Client: The target is a type I restriction modification DNA specificity domain-containing protein from a viral metagenome: MTEKTLEDVCNILPRSKRNTKYGSKKGNYPFFKGSSIVDSFVDEPDYEGESLIICDSGEPNINYAYEFSASDNCYILQNKNKSLLNLKFVYYYLYNNLDIMNDLYIGNEIKHISKANIKRIKIPFPSLEKQNEIVEYCENSDMNIKQLEEEIENNKIRMIQYMKDCKKIKDLWVPYKKLQDTYIFK

The starting minibinder has 70 residues: SSDRFDRLLDDYDRFMKRNPEAFPELRREFAKAKRKIKNTHDKEERRRLMAEALRIAQKFYFDFKLREDS

Where do they meet?

Consultant: The binder's first and third helices lie along the target helix spanning K130 to K156. The third also reaches target F89, Y92, Y93, N96 and the P124/P126 loop. All structures and binding effects here are computed estimates, untested by experiment.

Client: What does K to V at position 65 do?

Consultant: Predicted affinity is lower. Binder K65, on the third helix, forms a salt bridge with target E133 and a backbone hydrogen bond to K130. Valine loses both, only packing against K130 and I134. Its branched shape may also suit the helix poorly.

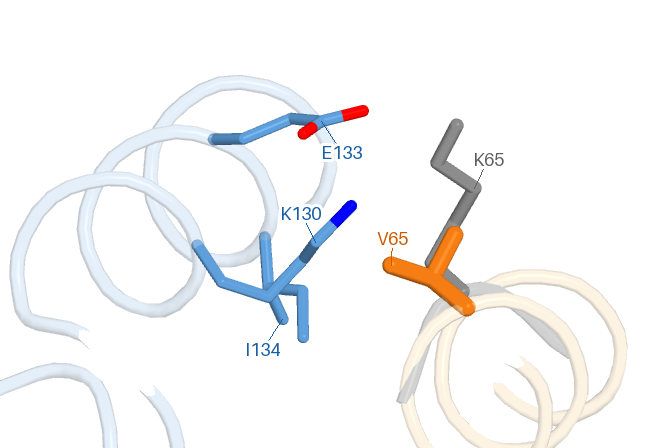
K to V at position 65 beside target K130, E133 and I134, with the old side chain gray, the new orange and target residues blue. Throughout, dashed lines are the polar contacts of just the one model drawn; the discussion ignores those that don't recur across predictions.

Client: And F to I at position 62?

Consultant: This is expected to enhance affinity, and becomes the running best. Phenylalanine contacts target F89, Y92, Y93 and I134; isoleucine contacts Y92, N96 and C138. Binder Y61 now reaches I134 and L66 reaches Y93, suggesting that a smaller hydrophobic residue lets its neighbors settle in.

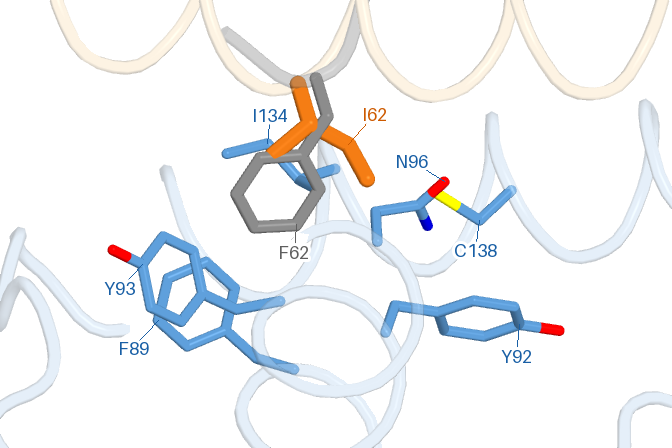
F to I at position 62 among target F89, Y92, Y93, N96, I134 and C138.

Client: What about L to M at position 8?

Consultant: Predicted affinity is essentially unchanged. Both side chains rest against target N144 from the first helix, so leucine stays.

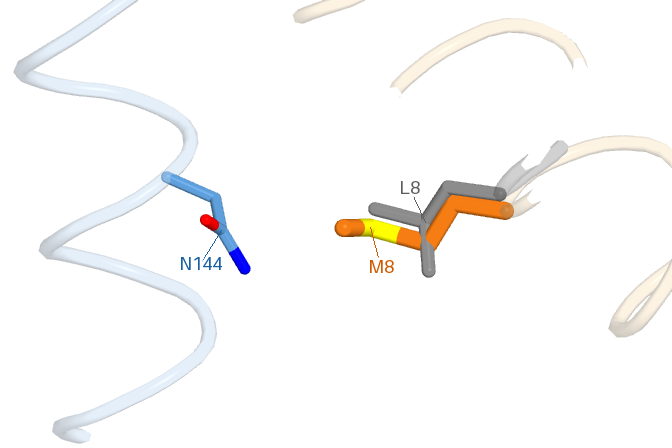
L to M at position 8 beside target N144.

Client: Suppose we combine R to M at position 48, Q to G at 58, Y to L at 61 and L to F at 66?

Consultant: That design is much less likely to bind, by the model, and has no reliable placement. Previously, binder R48 grazes target I152, Q58 hydrogen-bonds to N96, D142 and the C138 backbone, Y61 covers I134 and Y137, and L66 fills a hydrophobic patch. No single edit can be blamed.

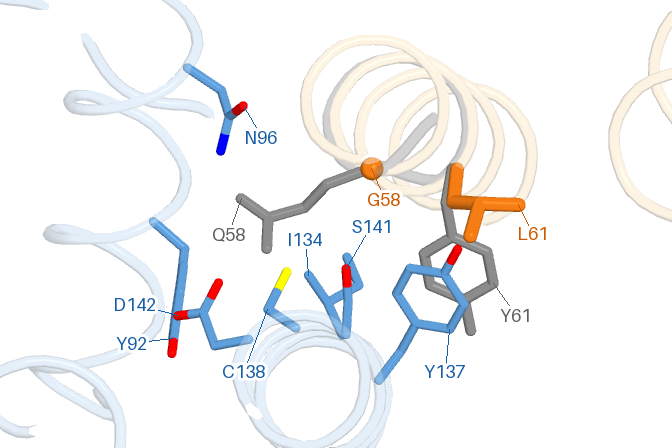
Q to G at position 58 and Y to L at 61, overlaid on the earlier pose near target N96, Y137 and D142.

Client: How about Q to H at position 58 alone?

Consultant: The predicted effect is strongly negative. Histidine loses glutamine's hydrogen bonds and lies against target Y137, C138 and S141. The binder shifts, rearranging its first-helix contacts, perhaps because the rigid ring fits this space poorly.

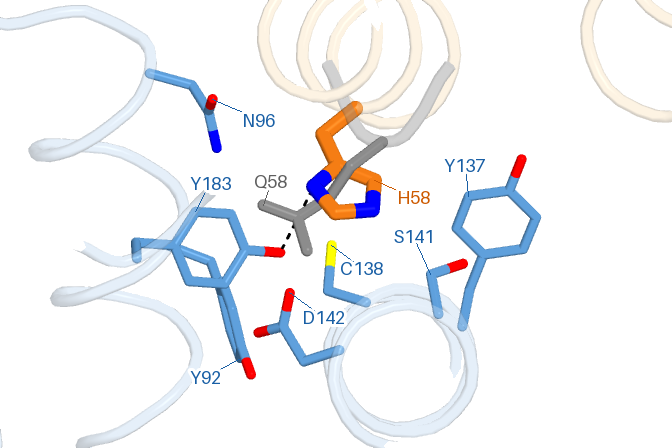
Q to H at position 58 near target N96, Y137, C138, S141 and D142.

Client: What about E to D at position 44, K to E at 65, L to K at 66 and E to Q at 68?

Consultant: We expect a much weaker binder, with no dependable pose. In the running best, binder E44, K65 and E68 pair with target K156, E133 and K130, respectively. Placing an acid near E133 and a charge in L66's hydrophobic patch could both hurt, but the effects cannot be separated.

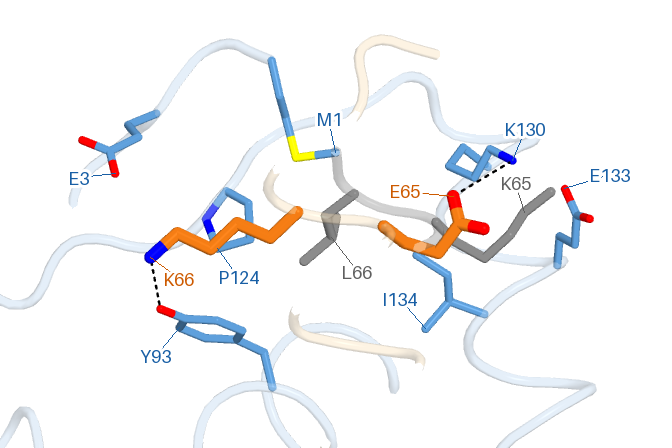
L to K at position 66 and K to E at 65 near target Y93, P124, K130 and E133.

Client: And K to L at position 65?

Consultant: The predicted effect is about neutral. Leucine keeps the contact with target I134 but loses the E133 salt bridge, so that bridge appears dispensable. Leucine favors helices more than valine does, which may explain their difference. Lysine stays.

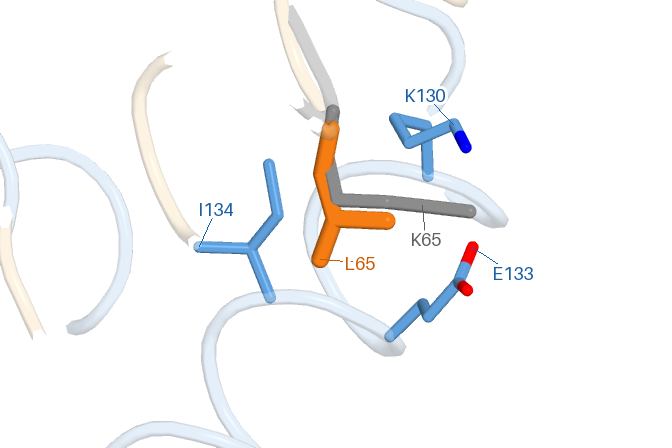
K to L at position 65 beside target K130, E133 and I134.

Client: What happens with A to I at position 51?

Consultant: By the model, this design is more likely to bind, and it becomes the running best. Alanine touches only target L148, whereas isoleucine spans I145, L148 and E149, probably burying more hydrophobic surface. Binder R55 also switches its salt bridge from E149 to D142.

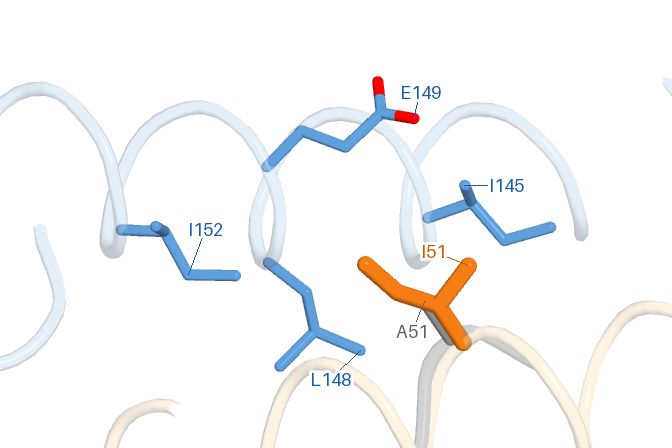
A to I at position 51 beside target I145, L148, E149 and I152.

Client: And E to G at position 68?

Consultant: Predicted affinity hardly moves. Glycine gives up the salt bridge and only brushes target K130, suggesting that this pairing near the binder's end adds little. Glutamate stays.

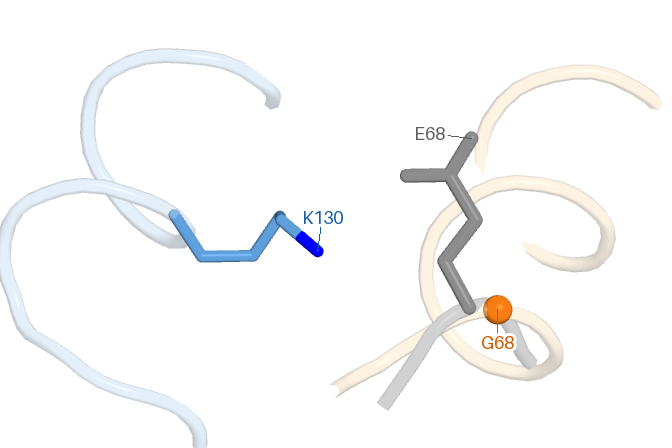
E to G at position 68 beside target K130.

Client: What about K to R at position 65?

Consultant: No real change in affinity is expected. Arginine preserves the contacts with target K130, E133 and I134, though its charge sits close to K130's. The edit is not carried forward.

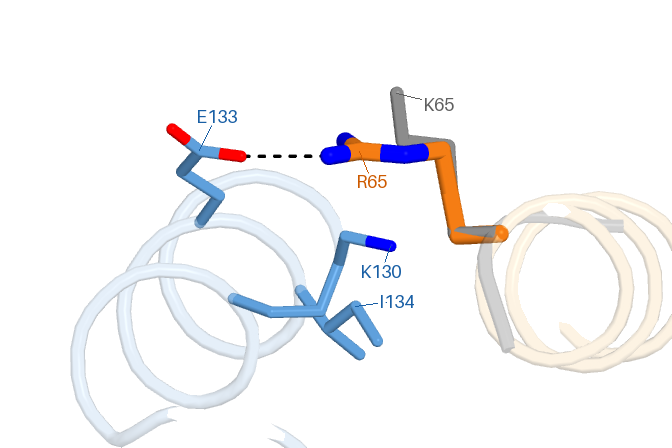
K to R at position 65 beside target K130, E133 and I134.

Client: Suppose we make E to N at position 44, R to K at 48, L to Y at 54 and D to E at 69?

Consultant: Predicted affinity is higher, and all four enter the running best. Binder N44 keeps glutamate's contact with target I152, adding a hydrogen bond to its backbone and contact with N155. K48 only skims I152, where arginine packed near the like-charged K156. Y54 extends leucine's coverage of N144 and I145 to L148. E69 trades a K130 salt bridge for packing against M1 and P126, while binder Y12 loses Y137. Broader packing may help, but no edit earns individual credit.

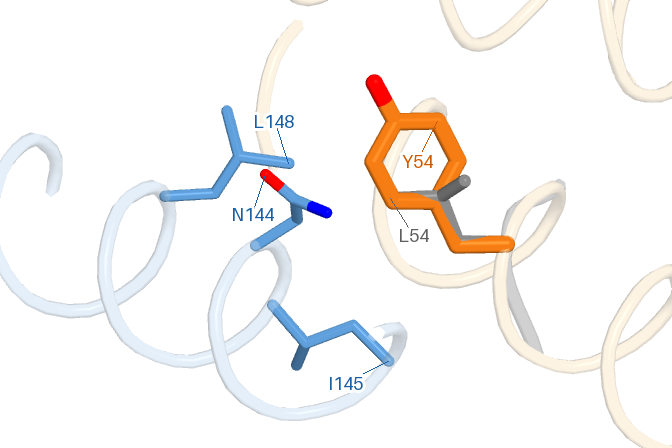
L to Y at position 54 beside target N144, I145 and L148.

Client: How about R to F at position 55?

Consultant: This is expected to reduce affinity. Both residues lie against target Y95 and I145, and binder Q58 merely swaps one hydrogen bond for another, so the contacts offer no clear explanation. Arginine's charge may suit the nearby acidic D142 and E149.

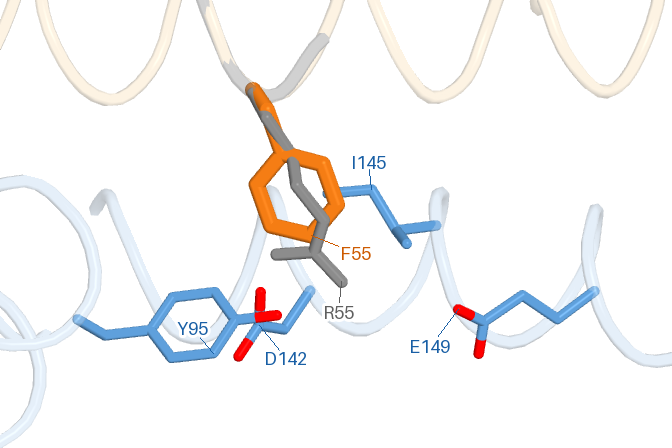
R to F at position 55 near target Y95, D142, I145 and E149.

Client: And Q to S at position 58?

Consultant: The design is about as likely to bind, by the model. Serine replaces glutamine's network with a hydrogen bond to target S141, and binder Y12 regains Y137. Histidine's problem therefore seems more a matter of shape than lost bonds. Glutamine stays.

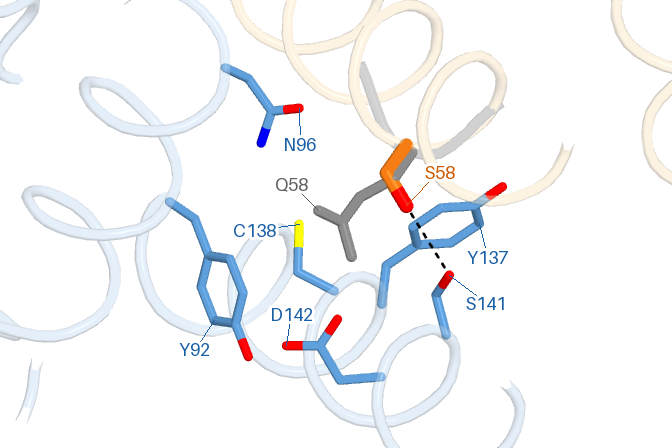
Q to S at position 58 near target N96, C138, S141 and D142.

Client: What does I to Q at position 62 do?

Consultant: Predicted affinity is far lower. Glutamine leaves isoleucine's contacts with target Y92, N96 and C138 for Y93 and I134, and binder Y61 loses I134. Its new hydrogen bond to the Y93 backbone probably cannot repay burying a polar amide in largely hydrophobic surroundings.

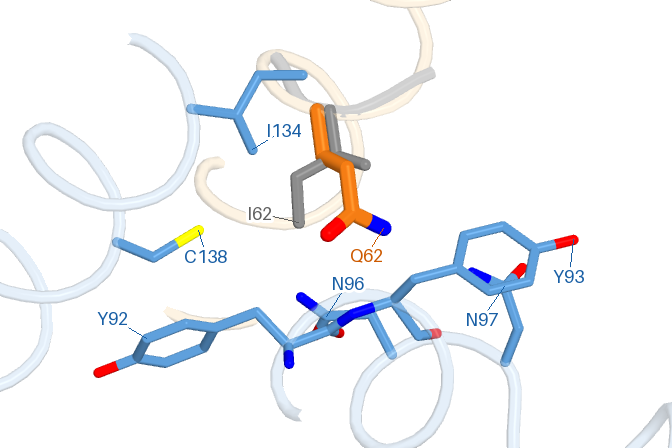
I to Q at position 62 among target Y92, Y93, N96, I134 and C138.

Client: And I to N at position 51, Y to F at 61, K to E at 65 and L to A at 66?

Consultant: The predicted effect is sharply negative, and the binder's position becomes uncertain. The edits remove I51's hydrophobic side chain and Y61's hydroxyl, put an acid near target E133, and shrink L66, which touched M1, F89, Y93, P124, P126 and I134. Lost packing is a plausible cause, though none is isolated.

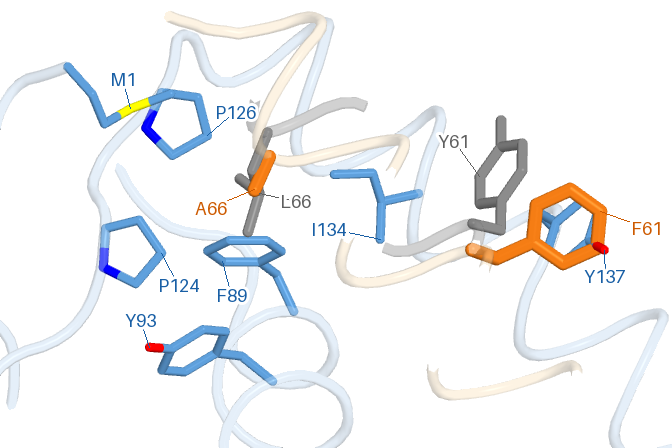
L to A at position 66 and Y to F at 61, overlaid on the earlier pose near target F89, Y93, P124, I134 and Y137.

Client: Which design comes out best overall?

Consultant: The one carrying N44, K48, I51, Y54, I62 and E69. It has a confidently modeled interface and is expected to be a much stronger binder than the start: SSDRFDRLLDDYDRFMKRNPEAFPELRREFAKAKRKIKNTHDKNERRKLMIEAYRIAQKFYIDFKLREES

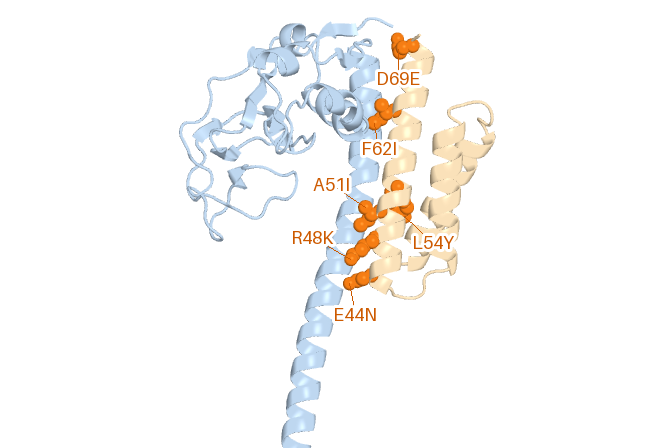
The final complex, with the target pale blue, the binder pale orange and side chains differing from the start as orange spheres.

Client: What does this target want from a binder?

Consultant: The predictions favor hydrophobic packing from the third helix: isoleucine at binder position 51 against target I145 and L148, and at 62 against Y92 and C138. Y54, Y61 and L66 extend that surface, though their individual contributions are unresolved. Binder R4, F5, R47 and K59 supply further contacts but are never varied.

Position 58 accepts glutamine or serine, 55 prefers arginine to phenylalanine, and 65 takes lysine, arginine or leucine. The salt bridges at 65 and 68 each appear optional.

The predictions argue most strongly against glutamine at 62 and histidine at 58, and also against valine at 65. Replacing L66 or putting glutamate at 65 deserves caution, although that evidence comes only from combined edits.